# Nanobody substitutions at the surface of a Clostridium ATP-cone protein

The nanobody covers a surface of helices and adjoining loops on an ATP-cone domain-containing protein from Clostridium, where aromatic and aliphatic side chains lie beside charged ones. All structures and binding outcomes here are computational estimates, and none has been measured.

Target sequence: MNIIKKDGRIEEFKIEKLSTSLSNAASDLNFTLNKSYINIIAKDVEETLKSIRKDNGKTSSYEVIGVVIDTLKNEKFSDVLRAYVKYRK

Starting nanobody: DVQLVESGGGLVQPGGSLRLSCAASGFTLGGYIVGWFRQAPGKEREFIGAIRWGLGTKYYEVSEKGRFTISRDNSKNTLYLQMNSLRPEDTAVYYCAAQNLGGGPPGKEYWGQGTLVTVSS

This is the structural model for those sequences.
Amino acid sequence: MNIIKKDGRIEEFKIEKLSTSLSNAASDLNFTLNKSYINIIAKDVEETLKSIRKDNGKTSSYEVIGVVIDTLKNEKFSDVLRAYVKYRK
Amino acid sequence: DVQLVESGGGLVQPGGSLRLSCAASGFTLGGYIVGWFRQAPGKEREFIGAIRWGLGTKYYEVSEKGRFTISRDNSKNTLYLQMNSLRPEDTAVYYCAAQNLGGGPPGKEYWGQGTLVTVSS
Repeated sequence: MNIIKKDGRIEEFKIEKLSTSLSNAASDLNFTLNKSYINIIAKDVEETLKSIRKDNGKTSSYEVIGVVIDTLKNEKFSDVLRAYVKYRK
Repeated sequence: DVQLVESGGGLVQPGGSLRLSCAASGFTLGGYIVGWFRQAPGKEREFIGAIRWGLGTKYYEVSEKGRFTISRDNSKNTLYLQMNSLRPEDTAVYYCAAQNLGGGPPGKEYWGQGTLVTVSS
């Protein structure tokens, strides 16, 4: 799965990068996410992106952010959601 | 504060079955993800699987799929791990861990003290 950035660059979607972003966001609010539980969230995001794009290999940065937000919202992970939204800016 | 207590460990022969329990007290688990981990002597702690308590969605580490089943009893605030076709390499201390990802106190992680499972011929 590849991400088309705003500037046209292509970057591979990596679960570890998303996991790091979530971990850093939580750290900014002074809590530490369990690594295995972060990976579950990141895998859910990847599976949703694959479902939308049917494994055709391309998405956008905006779509990835939207899917992360929707995943956290639907799972009622409100603290992680707030951290992610704040971190993203 | 959350307390987690594992139970159900013991000695079992290869090919046998065992059901572990993780009883939670002092909180409701609605916003929690709760999972099973194990640590064999001299090895790093490894993830087995987890459940999103409110939704009931289950996740398993790929290598354990098919032999181990996670379930919950919401009325007893208890997580279960059913282990079938046990092998000597499943010998470990089994831990449960819970983390509130929303709707409560900031994302503190809670761990039980563990229950020992020994699989030997």

Numbering is sequential along each chain and follows no antibody scheme. Each candidate is built from and compared with the reference, the best design so far, initially the starting nanobody.

## The seat for target Tyr37

A50L underperforms the reference in silico by a wide margin. Binder Ala50, in CDR2, lies against target Tyr37, and with leucine no reliable complex is predicted. The larger side chain probably crowds the ring.

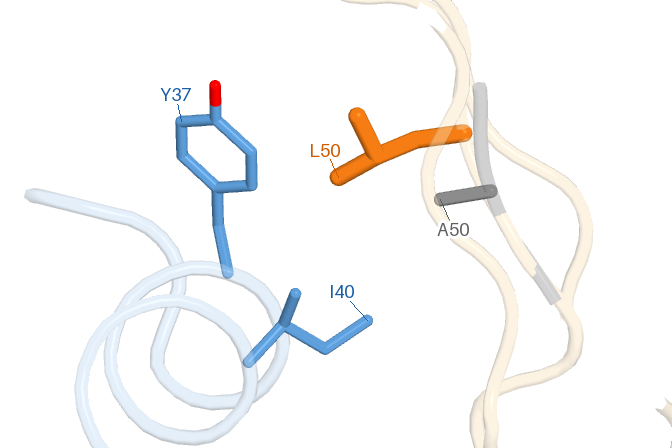
A50L is shown with target Tyr37 and Ile40, with the old side chain gray, the new one orange and target residues blue. These views use one predicted model apiece and draw its polar contacts as dashes; some don't hold up in repeat predictions, and the text doesn't count them.

A50K+E109N is much less likely to bind, by the model, and has no dependable pose. Lysine brings length and charge beside target Tyr37, while asparagine shortens a CDR3 side chain that hydrogen-bonds to target Asn34. Either could contribute.

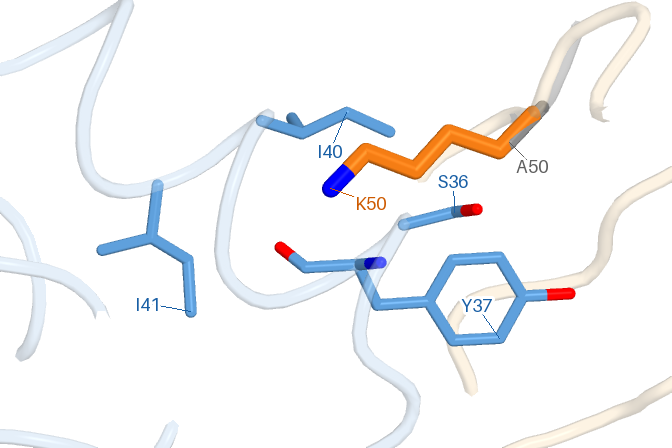
A50K is overlaid on the reference pose beside target Ser36, Tyr37, Ile40 and Ile41.

With A50W, the nanobody underperforms severely in silico and cannot be placed with confidence. Tryptophan can stack with tyrosine, but the space beside target Tyr37 appears to suit little more than a methyl group.

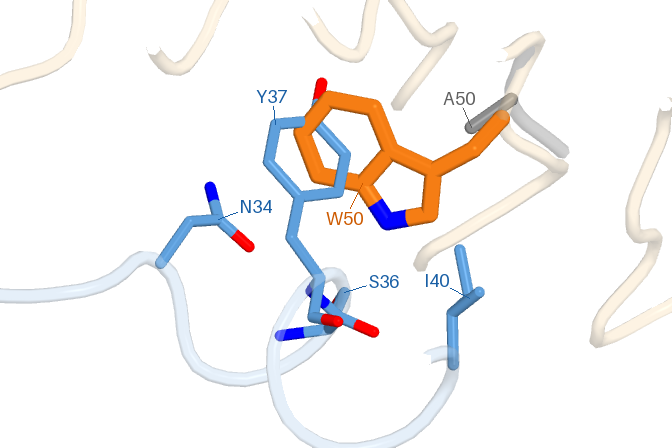
A50W is overlaid on the reference pose beside target Asn34, Ser36, Tyr37 and Ile40.

## CDR2 and target Asp44

The model rates G35A+Y59R as less likely to bind, leaving its pose uncertain. In the reference, the backbone of CDR1 Gly35 hydrogen-bonds to target Tyr37, while CDR2 Tyr59 contacts target Ile40 and hydrogen-bonds to target Asp44. Arginine could complement that acid, but lost aromatic packing or the added methyl at binder position 35 may outweigh any benefit.

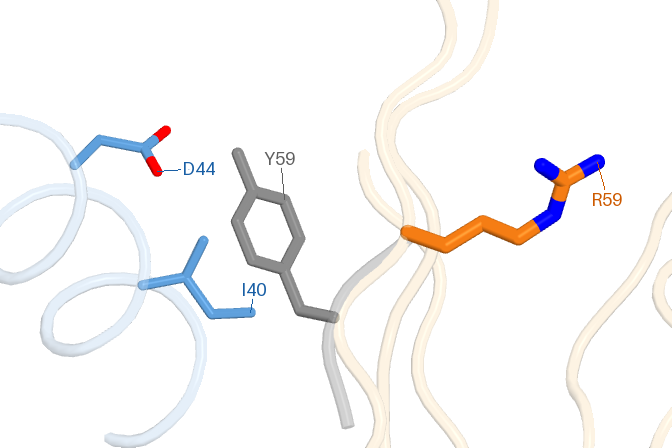
Y59R is overlaid on the reference pose beside target Ile40 and Asp44.

T57K+P105N outperforms the reference in silico. CDR2 Thr57 has no consistent target contact, whereas lysine reaches target Asp44 and Glu75 and forms salt bridges with both. CDR3 position 105 only grazes target Asp79 before and after, and binder Glu109 loses its packing against target Asn34. Charge pairing is the likelier explanation, although it is not isolated. Both substitutions enter the reference.

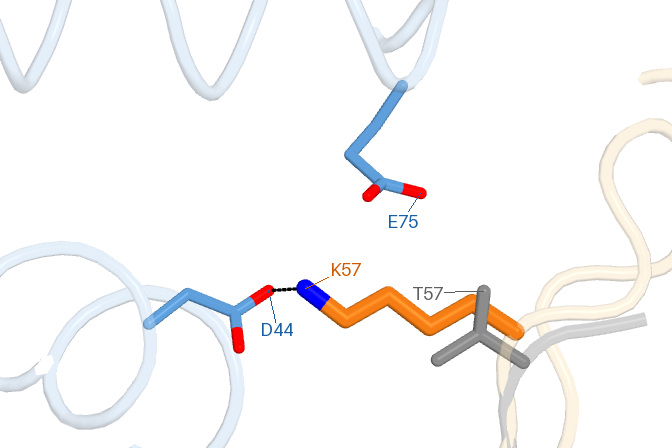
T57K is shown with target Asp44 and Glu75.

## CDR1 and the surrounding contacts

G35K+G102L is far less likely to bind, by the model, and no clear binding mode emerges. Lysine adds a long, charged side chain where the binder backbone meets target Tyr37. Leucine replaces a CDR3 glycine that skims target Lys76 through Asp79. Crowding is plausible at either site.

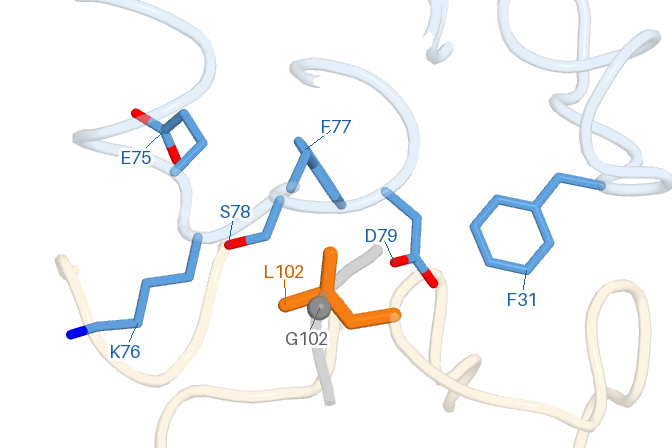
G102L is shown with target Phe31 and Glu75 through Asp79.

In silico, I33K+G104N underperforms heavily. CDR1 Ile33 rests against target Tyr37 and Ile40, a nonpolar setting that probably suits lysine poorly. CDR3 Gly104 lies at the edge of the interface by target Asp79 and may help its loop turn. Without a trustworthy pose, the cause remains open.

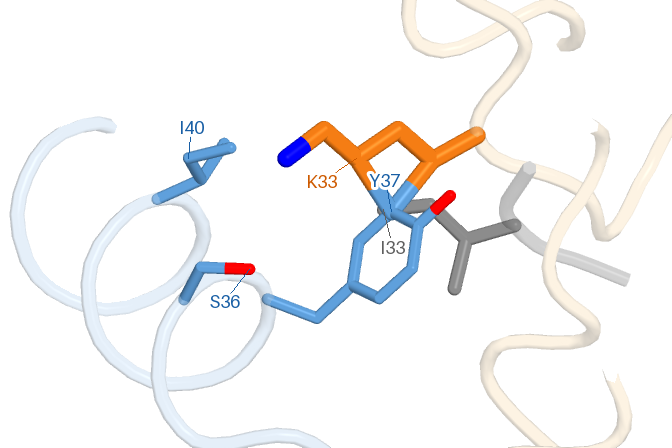
I33K is shown with target Ser36, Tyr37 and Ile40.

G35Y+Y59T makes binding much less likely, by the model, and leaves the complex unresolved. A ring at binder position 35 may obstruct the approach of target Tyr37 to the backbone. Threonine may also be too short to replace binder Tyr59 against target Ile40.

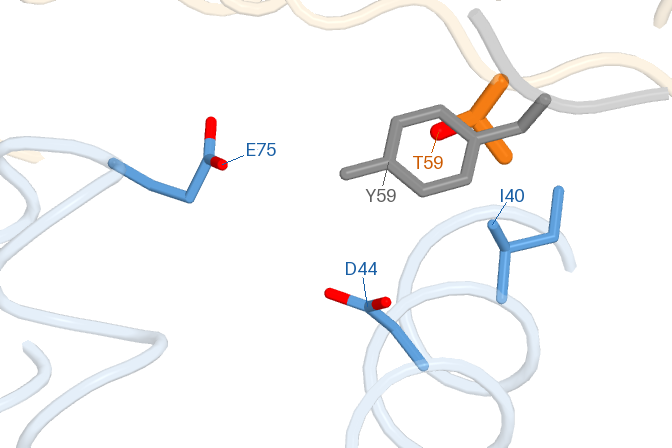
Y59T is shown with target Ile40, Asp44 and Glu75.

## CDR3 and the target's nonpolar patch

The candidate L101D+E109G greatly underperforms in silico, with no reliable placement. Binder Leu101 nestles against target Phe77 and Val80 and forms backbone hydrogen bonds with target Ser78 and Asp79. Aspartate would put a charge into this hydrophobic site, while glycine removes the binder side chain that bonds to target Asn34. Both are plausible costs.

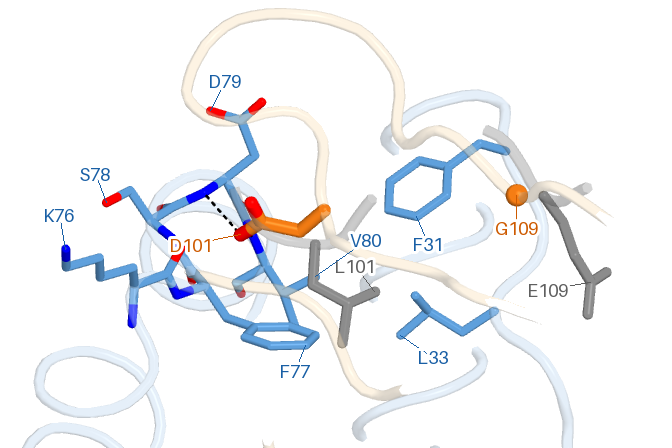
L101D+E109G is shown in a view including target Phe31, Leu33, Phe77 and Val80.

By the model, Q99R is far less likely to bind. CDR3 Gln99 hydrogen-bonds to the backbone of target Thr32 and Asn34 while lying against target Leu33 and Tyr37. Arginine gives no convincing pose, perhaps because it is longer and cannot both donate and accept hydrogen bonds as the amide does.

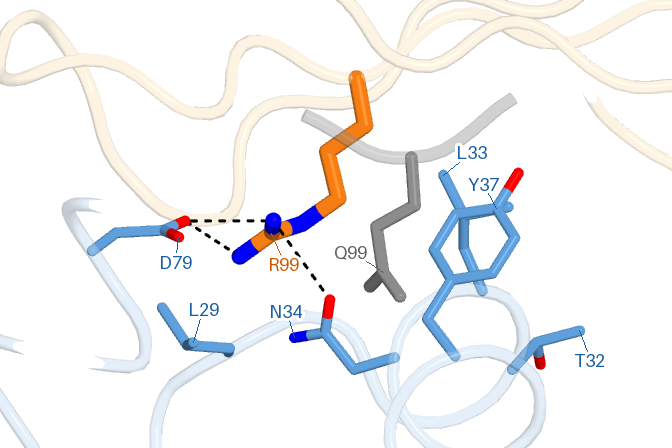
Q99R is shown with target residues including Thr32, Leu33, Asn34 and Tyr37.

Q99E+G107P underperforms sharply in silico, and its orientation is uncertain. Glutamate keeps the shape of binder Gln99 but trades its hydrogen-bond donor for a charge. Proline restricts CDR3 at Gly107, which only brushes target Phe31 and Thr32. The pairing does not separate these effects.

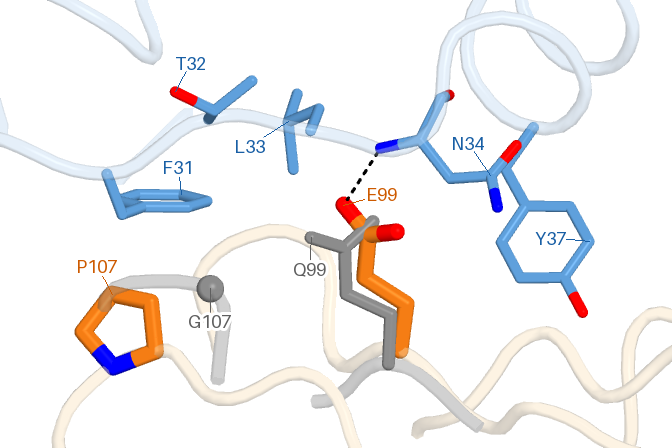
Q99E+G107P is shown with target Phe31 through Asn34 and Tyr37.

For A50I+G102L, the model finds binding much less likely and settles on no firm pose. Both substitutions enlarge small binder residues, one against target Tyr37 and the other near target Lys76 through Asp79. The result fits limited room at binder position 50, although the leucine may contribute.

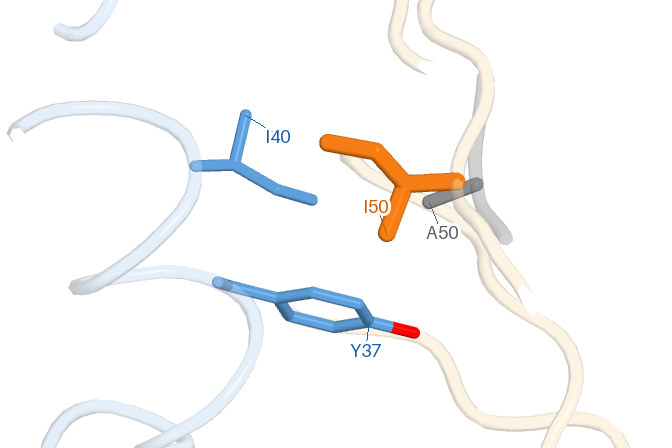
A50I is overlaid on the reference pose beside target Tyr37 and Ile40.

## The target segment from Glu75 to Val80

L55P+L101I underperforms the reference in silico. Proline loses the contact that CDR2 Leu55 makes with target Glu75. Binder Ile101 still meets target Phe77 but loses target Val80 and the backbone bonds to target Ser78 and Asp79, possibly because it branches closer to the main chain. Binder Arg52 and Lys57 gain salt bridges to target Glu75 and Glu47, respectively, yet binder Phe47 and Ala50 lose packing against target Tyr37, suggesting a broader shift in fit.

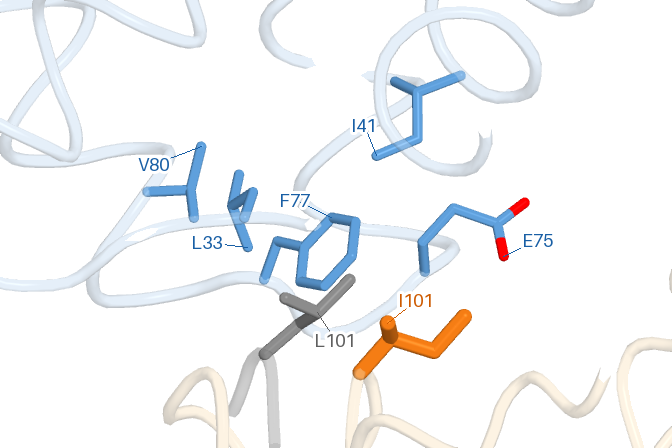
L101I is shown with target Leu33, Ile41, Glu75, Phe77 and Val80.

G30S+L55S is more likely to bind, by the model. Binder Ser55 replaces leucine's packing on target Glu75 with a hydrogen bond, plausibly a better match for a carboxylate. CDR1 Ser30 lightly contacts target Lys76, where glycine has no steady partner, and binder Ile33 gains contact with target Phe77. Neither serine is tested alone, and both carry forward.

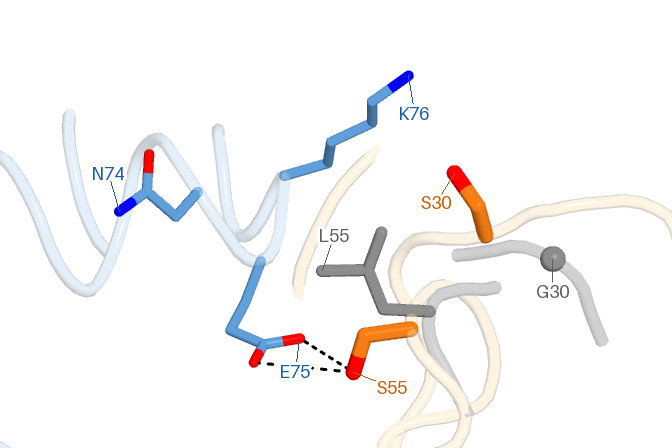
G30S+L55S is shown with target Asn74, Glu75 and Lys76.

N100D outperforms the reference in silico and is retained. CDR3 Asn100 has no stable target contact, and aspartate sits near the like charge of target Asp79, normally an unfavorable arrangement. A backbone hydrogen bond to that target residue moves from binder Gly104 to Gly102. The loop may settle differently, but the contacts do not clearly explain the gain.

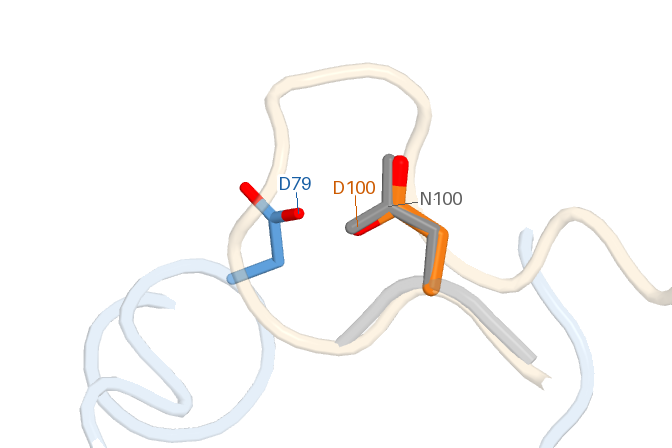
N100D is shown with target Asp79.

A98Q+G102Y is much less likely to bind, by the model. CDR3 position 98 has only marginal contact with target Tyr37 in either form. Binder Tyr102 leans on target Lys76 but loses glycine's backbone bond to target Asp79. That loss, or strain from the larger glutamine within the binder, may be responsible.

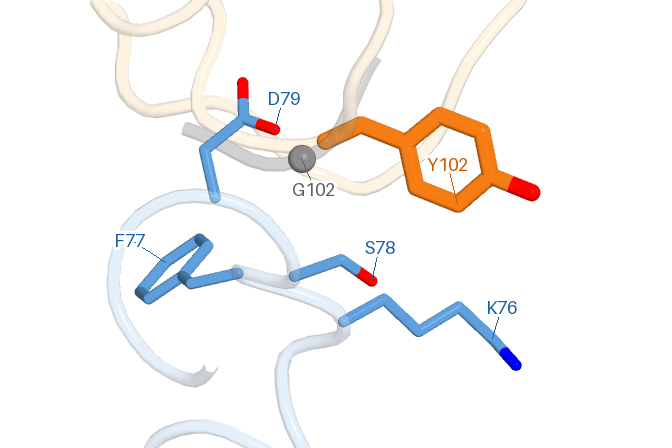
G102Y is shown with target Lys76, Phe77, Ser78 and Asp79.

## The whole interface

The highest-ranked design carries G30S+L55S+T57K+N100D+P105N. It far outperforms the starting nanobody in silico, and its interface is predicted with confidence.

Final nanobody: DVQLVESGGGLVQPGGSLRLSCAASGFTLSGYIVGWFRQAPGKEREFIGAIRWGSGKKYYEVSEKGRFTISRDNSKNTLYLQMNSLRPEDTAVYYCAAQDLGGGNPGKEYWGQGTLVTVSS

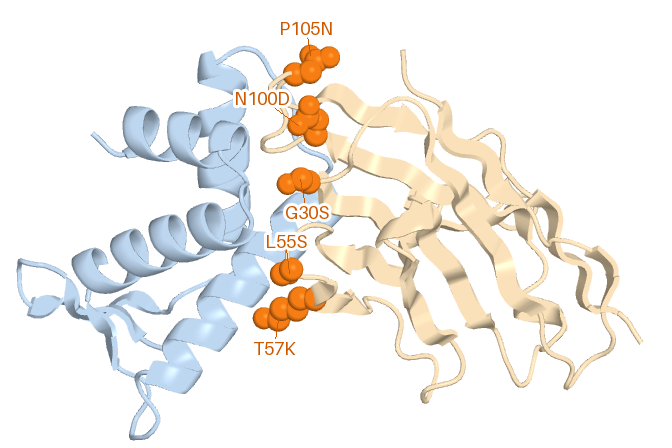
The final complex is shown with the target pale blue, the binder pale orange and side chains that differ from the start as orange spheres.

The predictions favor a close fit around target Tyr37. The binder supplies small residues at Gly35 and Ala50, hydrophobic packing from Ile33 and framework Phe37 and Phe47, and backbone hydrogen bonds from Gly35 and Ala97. In CDR3, they favor a neutral amide at Gln99 for the target backbone, Leu101 against target Phe77 and Val80, and probably glycine at position 102. Binder Asp100 is preferred to asparagine for reasons that remain unclear.

Opposite target Asp44 and Glu75, the favored CDR2 offers positive charge and hydrogen-bond donors through Arg52, Lys57 and Ser55, while its Tyr59 covers target Ile40 and Lys43. The clearest changes to avoid in the binder are bulk at position 50 and arginine at 99. Paired substitutions also argue, less directly, against enlarging positions 35 and 102, replacing Tyr59, or placing charge at 33 and 101.